Designing a minibinder against barnacle NPC2

The target is NPC intracellular cholesterol transporter 2 (NPC2) from the barnacle Amphibalanus amphitrite.

Target sequence: MNAIQMTLLVCGLAASALASPAAKLLPETPFISCGADTIKTLEVVGCASLPCILRRGTTVTLNVDIVSNADTATLASEIYGNLNGVLVPFSADDQACSSLTSGSCPLSSGDEFGFTTSVDVLNEYPPVSVTIEWRLKDASGAQMACAQIPARIM

The site combines two largely nonpolar stretches of strand and loop, L83 to A92 and E124 to S129, with nearby strand residues R152 to M154. The binder has 63 residues and four helices.

Starting binder: MDEFQEYLIKTDDKEKFVEDFIEYMLEEGKDALVAPFYSDKEEIYEALKKLGKIVFDKYKKQQ

A model of the two together, with the target as the first chain:
Amino acid sequence: MNAIQMTLLVCGLAASALASPAAKLLPETPFISCGADTIKTLEVVGCASLPCILRRGTTVTLNVDIVSNADTATLASEIYGNLNGVLVPFSADDQACSSLTSGSCPLSSGDEFGFTTSVDVLNEYPPVSVTIEWRLKDASGAQMACAQIPARIM
Amino acid sequence: MDEFQEYLIKTDDKEKFVEDFIEYMLEEGKDALVAPFYSDKEEIYEALKKLGKIVFDKYKKQQ
């Protein structure tokens, strides 16, 4: 009941004032999973809240960190614009292993990897609300990841 | 949804598709995807027509 108790009280007060978790300062975008629970993090570059604003004349970049749910030698990436259930194809890449930002193909189930892909937002597109739907498939065509990101083209 | 998607894949008539796309998007408030960006019904119609042409072209490029 001495100087040690007073020291603990001071540390407790200081700890309370500075106890903000700083573990993840990654730019993350909220998203809706439409598939297996494989996506660790997702970023639409420059988008921290929904709906994401997609400016015409720019490129939209998607960065993801994923835990593989399959043994696979290959990956295929697809991007759709979802217009109230009408899936408009914007990108298809059956050599998506070339766009890994971490890890490498072949992948085993449980492997963590990073992936990146981009789509141009053309000036000819009219302003519209659209949901970005990104799909990633393994060599069998089975879904490895699926994300929906509400957006506005402006 | 699956039926309209199948129609998109199969049709080769761009003008007919664009007309059907506009009608589809005007049903049940689907035009809410474009309506907030425009000031009147004529502008909404022209935006939907432009969108329909883009949608058709995207599907045909995937063939």
């Amino acid at each position: 009941m001495n100087a040690i108790q007073m020291t603990l009280l001071v540390c407790g007060l200081a700890a309370s004032a500075l106890a903000s978790p700083a573990a993840k300062l990654l730019p993350e975008t909220p998203f809706i999973s439409c598939g297996a629970d494989t996506i660790k993090t997702l970023e639409v570059v420059g988008c921290a809240s929904l709906p994401c604003i997609l400016r015409r004349g720019t490129t939209v970049t998607l960065n993801v960190d994923i835990v593989s749910n399959a043994d696979t030698a290959t990956l295929a990436s697809e991007i759709y614009g979802n217009l109230n259930g009408v899936l408009v194809p914007f990108s298809a890449d059956d050599q998506a292993c070339s766009s890994l930002t971490s890890g490498s193909c072949p992948l085993s189930s449980g492997d963590e990897f990073g992936f990146t892909t981009s789509v141009d937002v053309l000036n000819e597109y009219p302003p519209v609300s659209v949901t970005i739907e990104w799909r990633l498939k393994d060599a069998s065509g089975a879904q490895m990841a699926c994300a929906q990101i509400p957006a506005r083209i402006m | 949804m699956d039926e309209f998607q199948e129609y998109l894949i199969k049709t080769d008539d761009k003008e007919k598709f664009v007309e059907d796309f506009i009608e589809y998007m005007l049903e049940e408030g689907k035009d809410a995807l474009v309506a907030p960006f425009y000031s009147d019904k004529e502008e909404i119609y022209e935006a939907l027509k432009k969108l329909g042409k883009i949608v058709f072209d995207k599907y045909k490029k995937q063939q």

All structures and outcomes here are computed predictions of the interface, not measurements. Each trial makes substitutions in the binder and is compared with the parent, the best design so far.

Assume T11E is introduced. Is binding predicted to drop? No, it is predicted to rise, and this variant becomes the parent. Neither threonine nor glutamate at this loop position keeps a steady hold on the target. Binder Q5 gains contact with target V86, but the contacts offer no direct explanation.

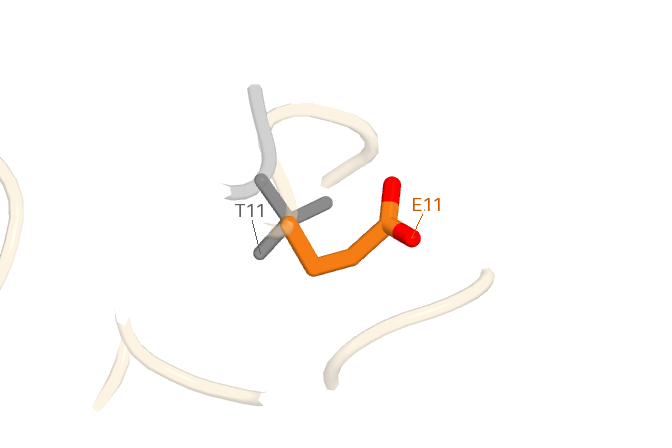
T11E, with no target residue near enough to draw; close-ups show old side chains in gray, new ones in orange and target residues in blue. Throughout, dashed lines are the polar contacts of just the one model drawn; some don't hold up in repeat predictions, and the text doesn't count them.

How does A47M/V55L compare with the parent in predicted affinity? It falls far short. In helix 4, methionine rests against target P126, which alanine only grazed, while leucine keeps valine's contact with target V88. Binder L51 loses target L83, and binder L33 loses its packing against target S129. The added bulk may shift the helix, though either substitution could be responsible.

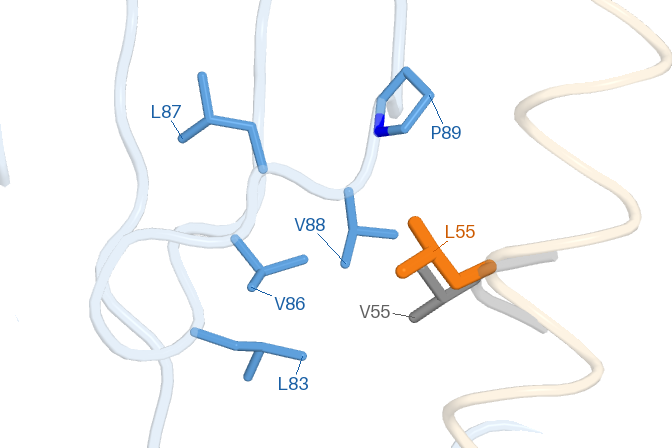
V55L with target L83 and V86 to P89.

What does Y38F/L51A do to modelled binding? It weakens it greatly. At loop position 38, phenylalanine still lies against target P127 but lacks the hydroxyl that bonded to its backbone. In helix 4, alanine hardly reaches target P126, whereas leucine covered both P126 and L83. Losing that nonpolar bridge is a plausible cause, but the two effects are not separated.

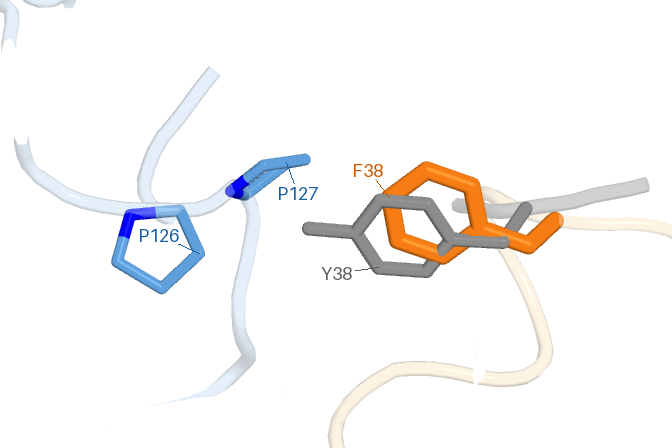
Y38F with target P126 and P127.

Would you expect Y59L to destabilise the complex? Yes, the modelled complex is less stable. Tyrosine in helix 4 touches target P89 and hydrogen-bonds to the backbone of target L87. Leucine keeps only the P89 contact, suggesting that the hydroxyl's bond to the strand matters.

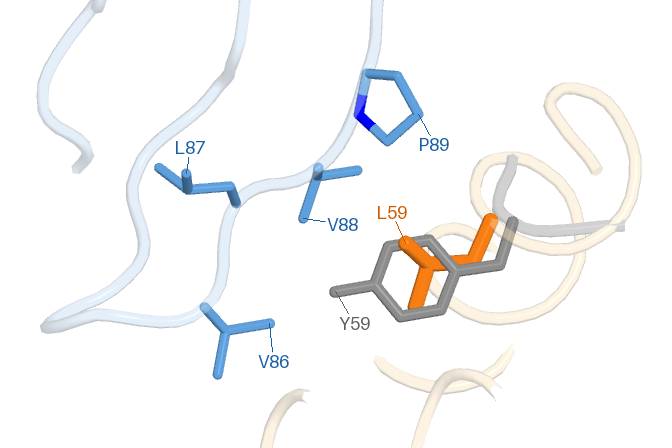
Y59L with target V86 to P89.

Should A35P/F37D/Y59L be a priority to make? No, predicted binding falls sharply. In helix 3, aspartate forms a salt bridge with target R152 and keeps P127, but gives up phenylalanine's contact with V128. Position 35 has no steady contact either way, yet proline may distort the helix, and binder L33 loses its backbone bond to target S129. Y59L again removes the bond to target L87. The salt bridge evidently cannot offset these changes.

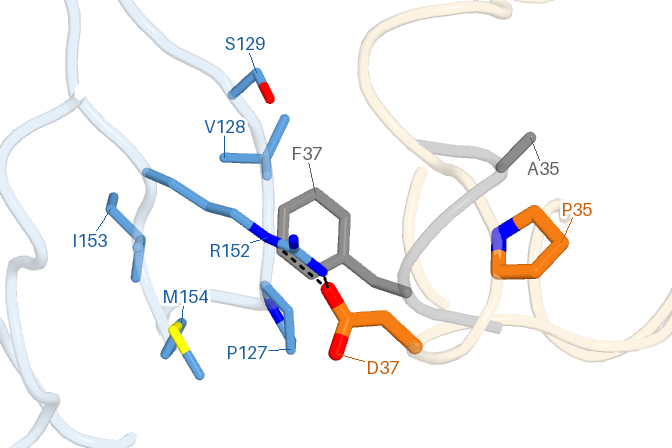
F37D and A35P with target P127 to S129 and R152 to M154.

Does M25F/K58Q weaken binding? No, it is predicted to strengthen it, and both substitutions join T11E in the parent. In helix 2, phenylalanine reaches target L83 and V86, where methionine made no steady contact. In helix 4, glutamine keeps lysine's contacts with target V88 and F90 and hydrogen-bonds to the backbone of P89. Either the nonpolar cover or the new bond could account for the gain.

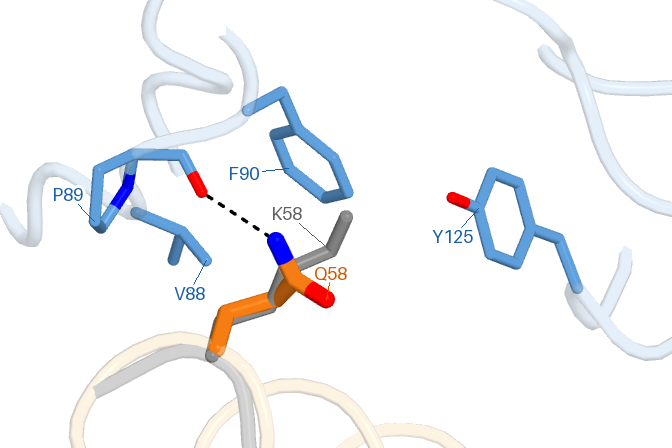
K58Q with target V88, P89, F90 and Y125.

Suppose M1N is introduced. Is binding predicted to drop? Yes, it is. Methionine at the binder's N-terminus has no steady partner, while asparagine touches target G85 and binder D2 loses that contact. This small exchange does not clearly explain the decline.

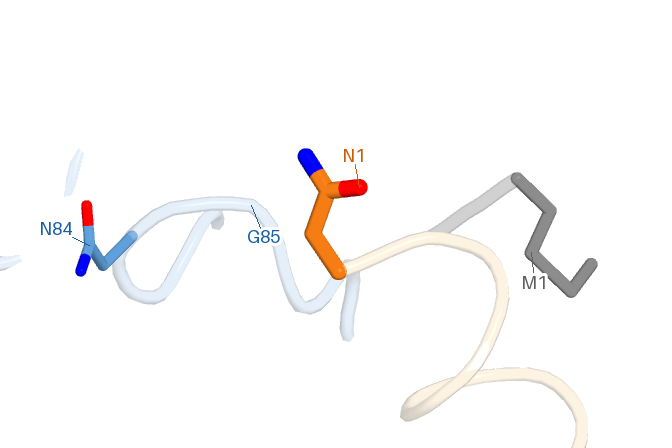
M1N with target N84 and G85, the old binder overlaid on the new pose.

How does A32S/Y59I measure up to the parent? Its predicted affinity is lower. In helix 3, alanine brushes target S129, and serine brushes N84 instead. Isoleucine at 59 scarcely reaches target P89 and cannot bond to the L87 backbone. This echoes Y59L, although serine may contribute.

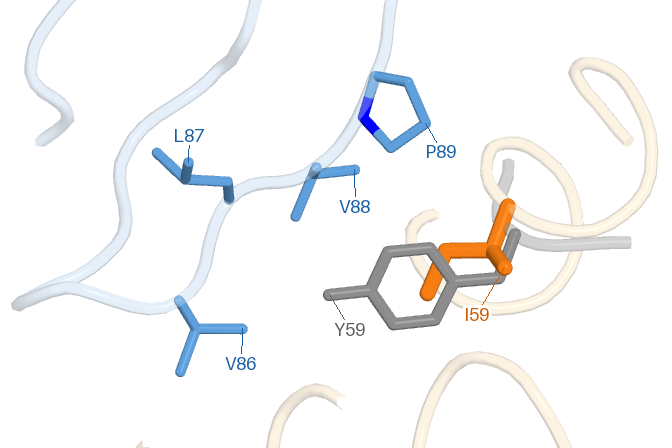
Y59I with target V86 to P89.

What does E19K/Y38F/Q62F do to predicted binding? It strengthens it, and all three substitutions enter the parent. Glutamine at 62, in helix 4, touches only target P89, whereas phenylalanine spreads across P89, F90, S91 and A92. Position 19 in helix 2 has no steady contact with either charge. F38 again keeps target P127 without the hydrogen bond, so that bond is dispensable in this combination. The broad ring contact at 62 is the likeliest source of the gain, though it is not tested alone.

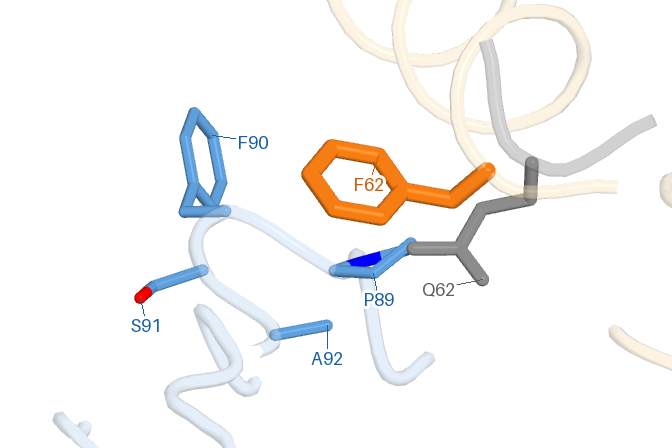
Q62F with target P89 to A92.

Would you expect F21S/L51F/F62Y to destabilise the complex? Yes, severely: the prediction finds no reliable binding arrangement. In the parent, binder F21 in helix 2 and L51 both lie against target L83, and L51 also meets P126. Serine removes one large nonpolar group, phenylalanine enlarges the other, and tyrosine adds a hydroxyl to the ring covering target P89 to A92. Disrupted packing around L83 is a reasonable guess.

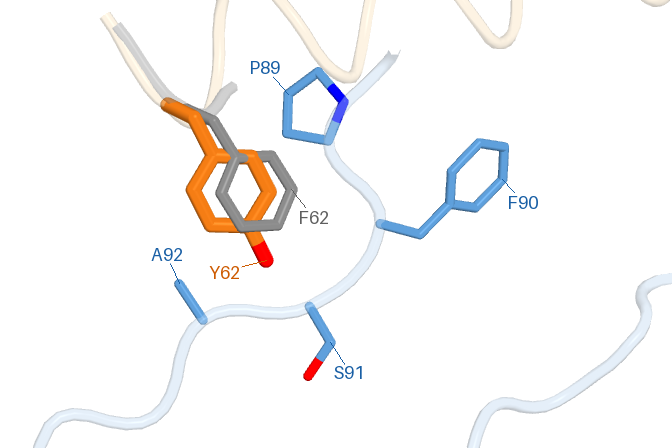
F62Y with target P89 to A92.

Does F37M deserve priority? No, predicted binding falls. The phenylalanine in helix 3 spans target P127, V128 and R152, while methionine keeps only P127. Nonpolar character alone seems insufficient here; the breadth of the ring probably matters.

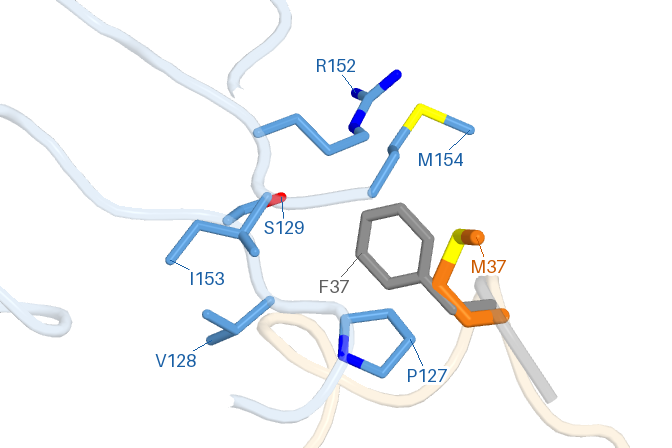
F37M with target P127 to S129 and R152 to M154.

Does L33N/Q58T weaken binding? Yes, markedly, according to the prediction. In helix 3, asparagine retains the backbone-to-backbone bond with target S129 and adds another to that backbone, but loses leucine's packing on V128. The shorter threonine at 58 touches target V88 and P89, while losing F90 and the bond to P89. The extra hydrogen bond apparently cannot repay these losses.

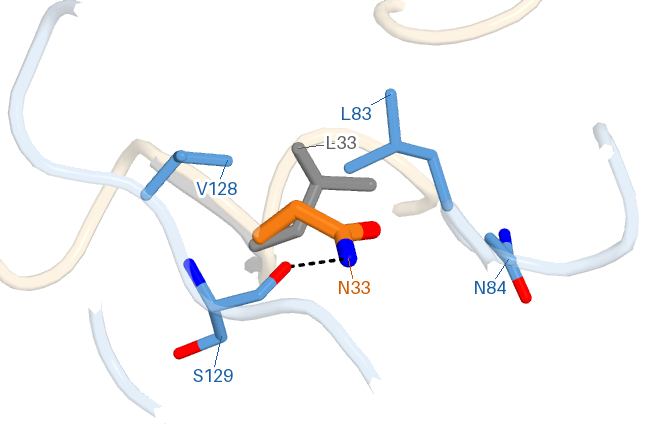
L33N with target L83, N84, V128 and S129.

Assume M1N is introduced into the present parent. Is binding predicted to drop? No, it stays about level. Neither terminal residue holds a steady contact, and binder D2 again loses target G85. Since M1N lowered predicted binding earlier, its effect may depend on the surrounding design.

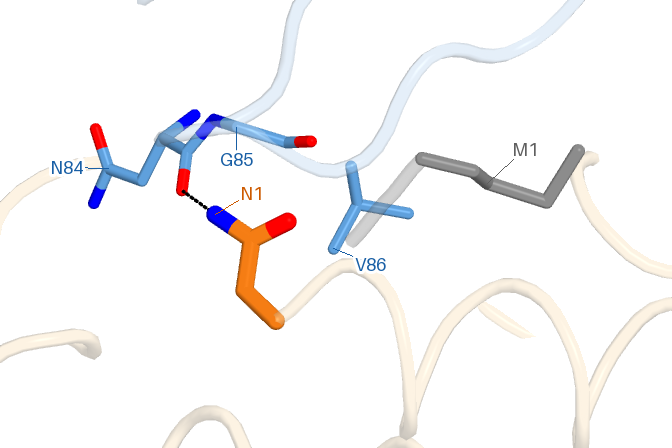
M1N with target N84 to V86, the old binder overlaid on the new pose.

How does F21Y/F38W/I54V compare with the parent in predicted affinity? It falls far below, with no trustworthy docked structure. The substitutions add a hydroxyl to the ring against target L83, enlarge the ring on target P127, and shorten the helix 4 side chain on target Y125. Any could spoil a close fit, but there are no dependable new contacts to say which.

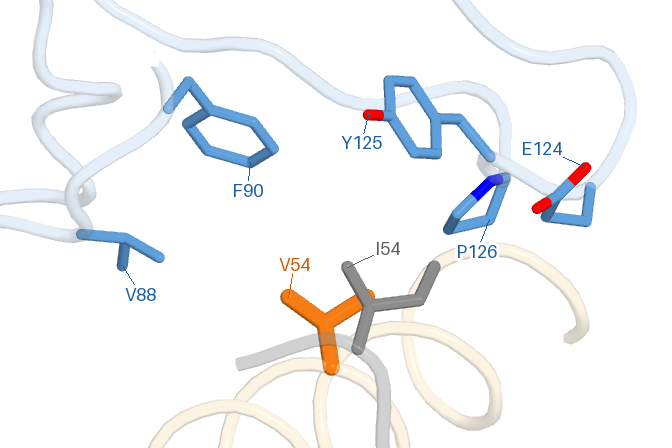
I54V with target V88, F90 and E124 to P126, the variant overlaid on the earlier design's pose.

What does E23K/K30L do to modelled binding? Nothing notable, so the parent stays. Position 23 in helix 2 has no steady contact before or after. In helix 3, leucine settles against target N84, which lysine only skimmed, while binder F25 loses target V86. A nonpolar contact with a polar loop residue may be worth little, or the changes may cancel.

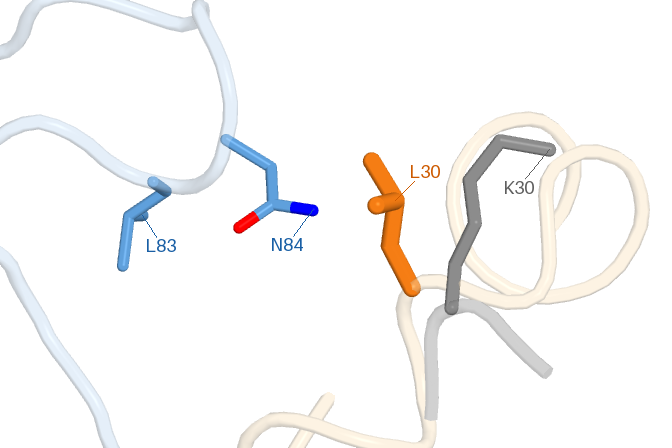
K30L with target L83 and N84.

Would you expect F25M/A47I/L51R to destabilise the complex? Yes, greatly, and no credible bound arrangement is predicted. Methionine replaces the ring on target L83 and V86, isoleucine adds bulk beside target P126, and arginine puts a charge where leucine bridged L83 and P126. Burying that charge is probably costly, although all three may contribute.

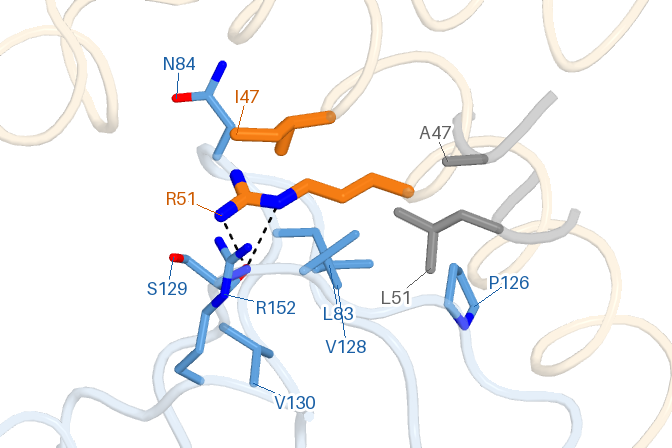
L51R and A47I with target L83, N84, P126, V128 to V130 and R152.

The best design carries T11E/E19K/M25F/Y38F/K58Q/Q62F. It is predicted to bind far better than the starting binder, with a confidently modelled interface.

Final binder: MDEFQEYLIKEDDKEKFVKDFIEYFLEEGKDALVAPFFSDKEEIYEALKKLGKIVFDQYKKFQ

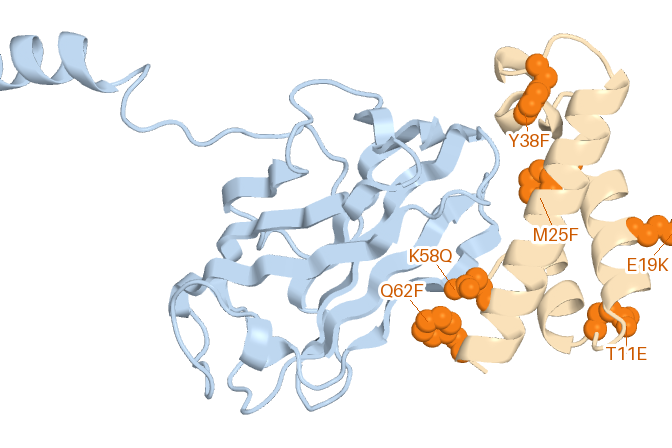
The final complex, with the target in pale blue, the binder in pale orange and side chains that differ from the start as orange spheres.

The predictions favor a well-fitted nonpolar surface against this target. Binder F21, F25 and L51 cover target L83, with L51 also reaching P126. Binder L33, V34, F37 and F38 cover target P127 and V128, and position 37 does better with a ring than with methionine. Binder I54 meets target Y125, V55 meets V88, and F62 lies along P89 to A92. The favored hydrogen bonds go to the target's backbone: from binder Q5 and Y59 to L87, from Q58 to P89, and from the L33 backbone to S129.

The predictions argue against aliphatic replacements for Y59. With less certainty, because the substitutions come in groups, they also disfavor changing F21 or L51, enlarging A47, putting proline in helix 3, and trading nonpolar packing at 33 or 37 for a hydrogen bond or salt bridge.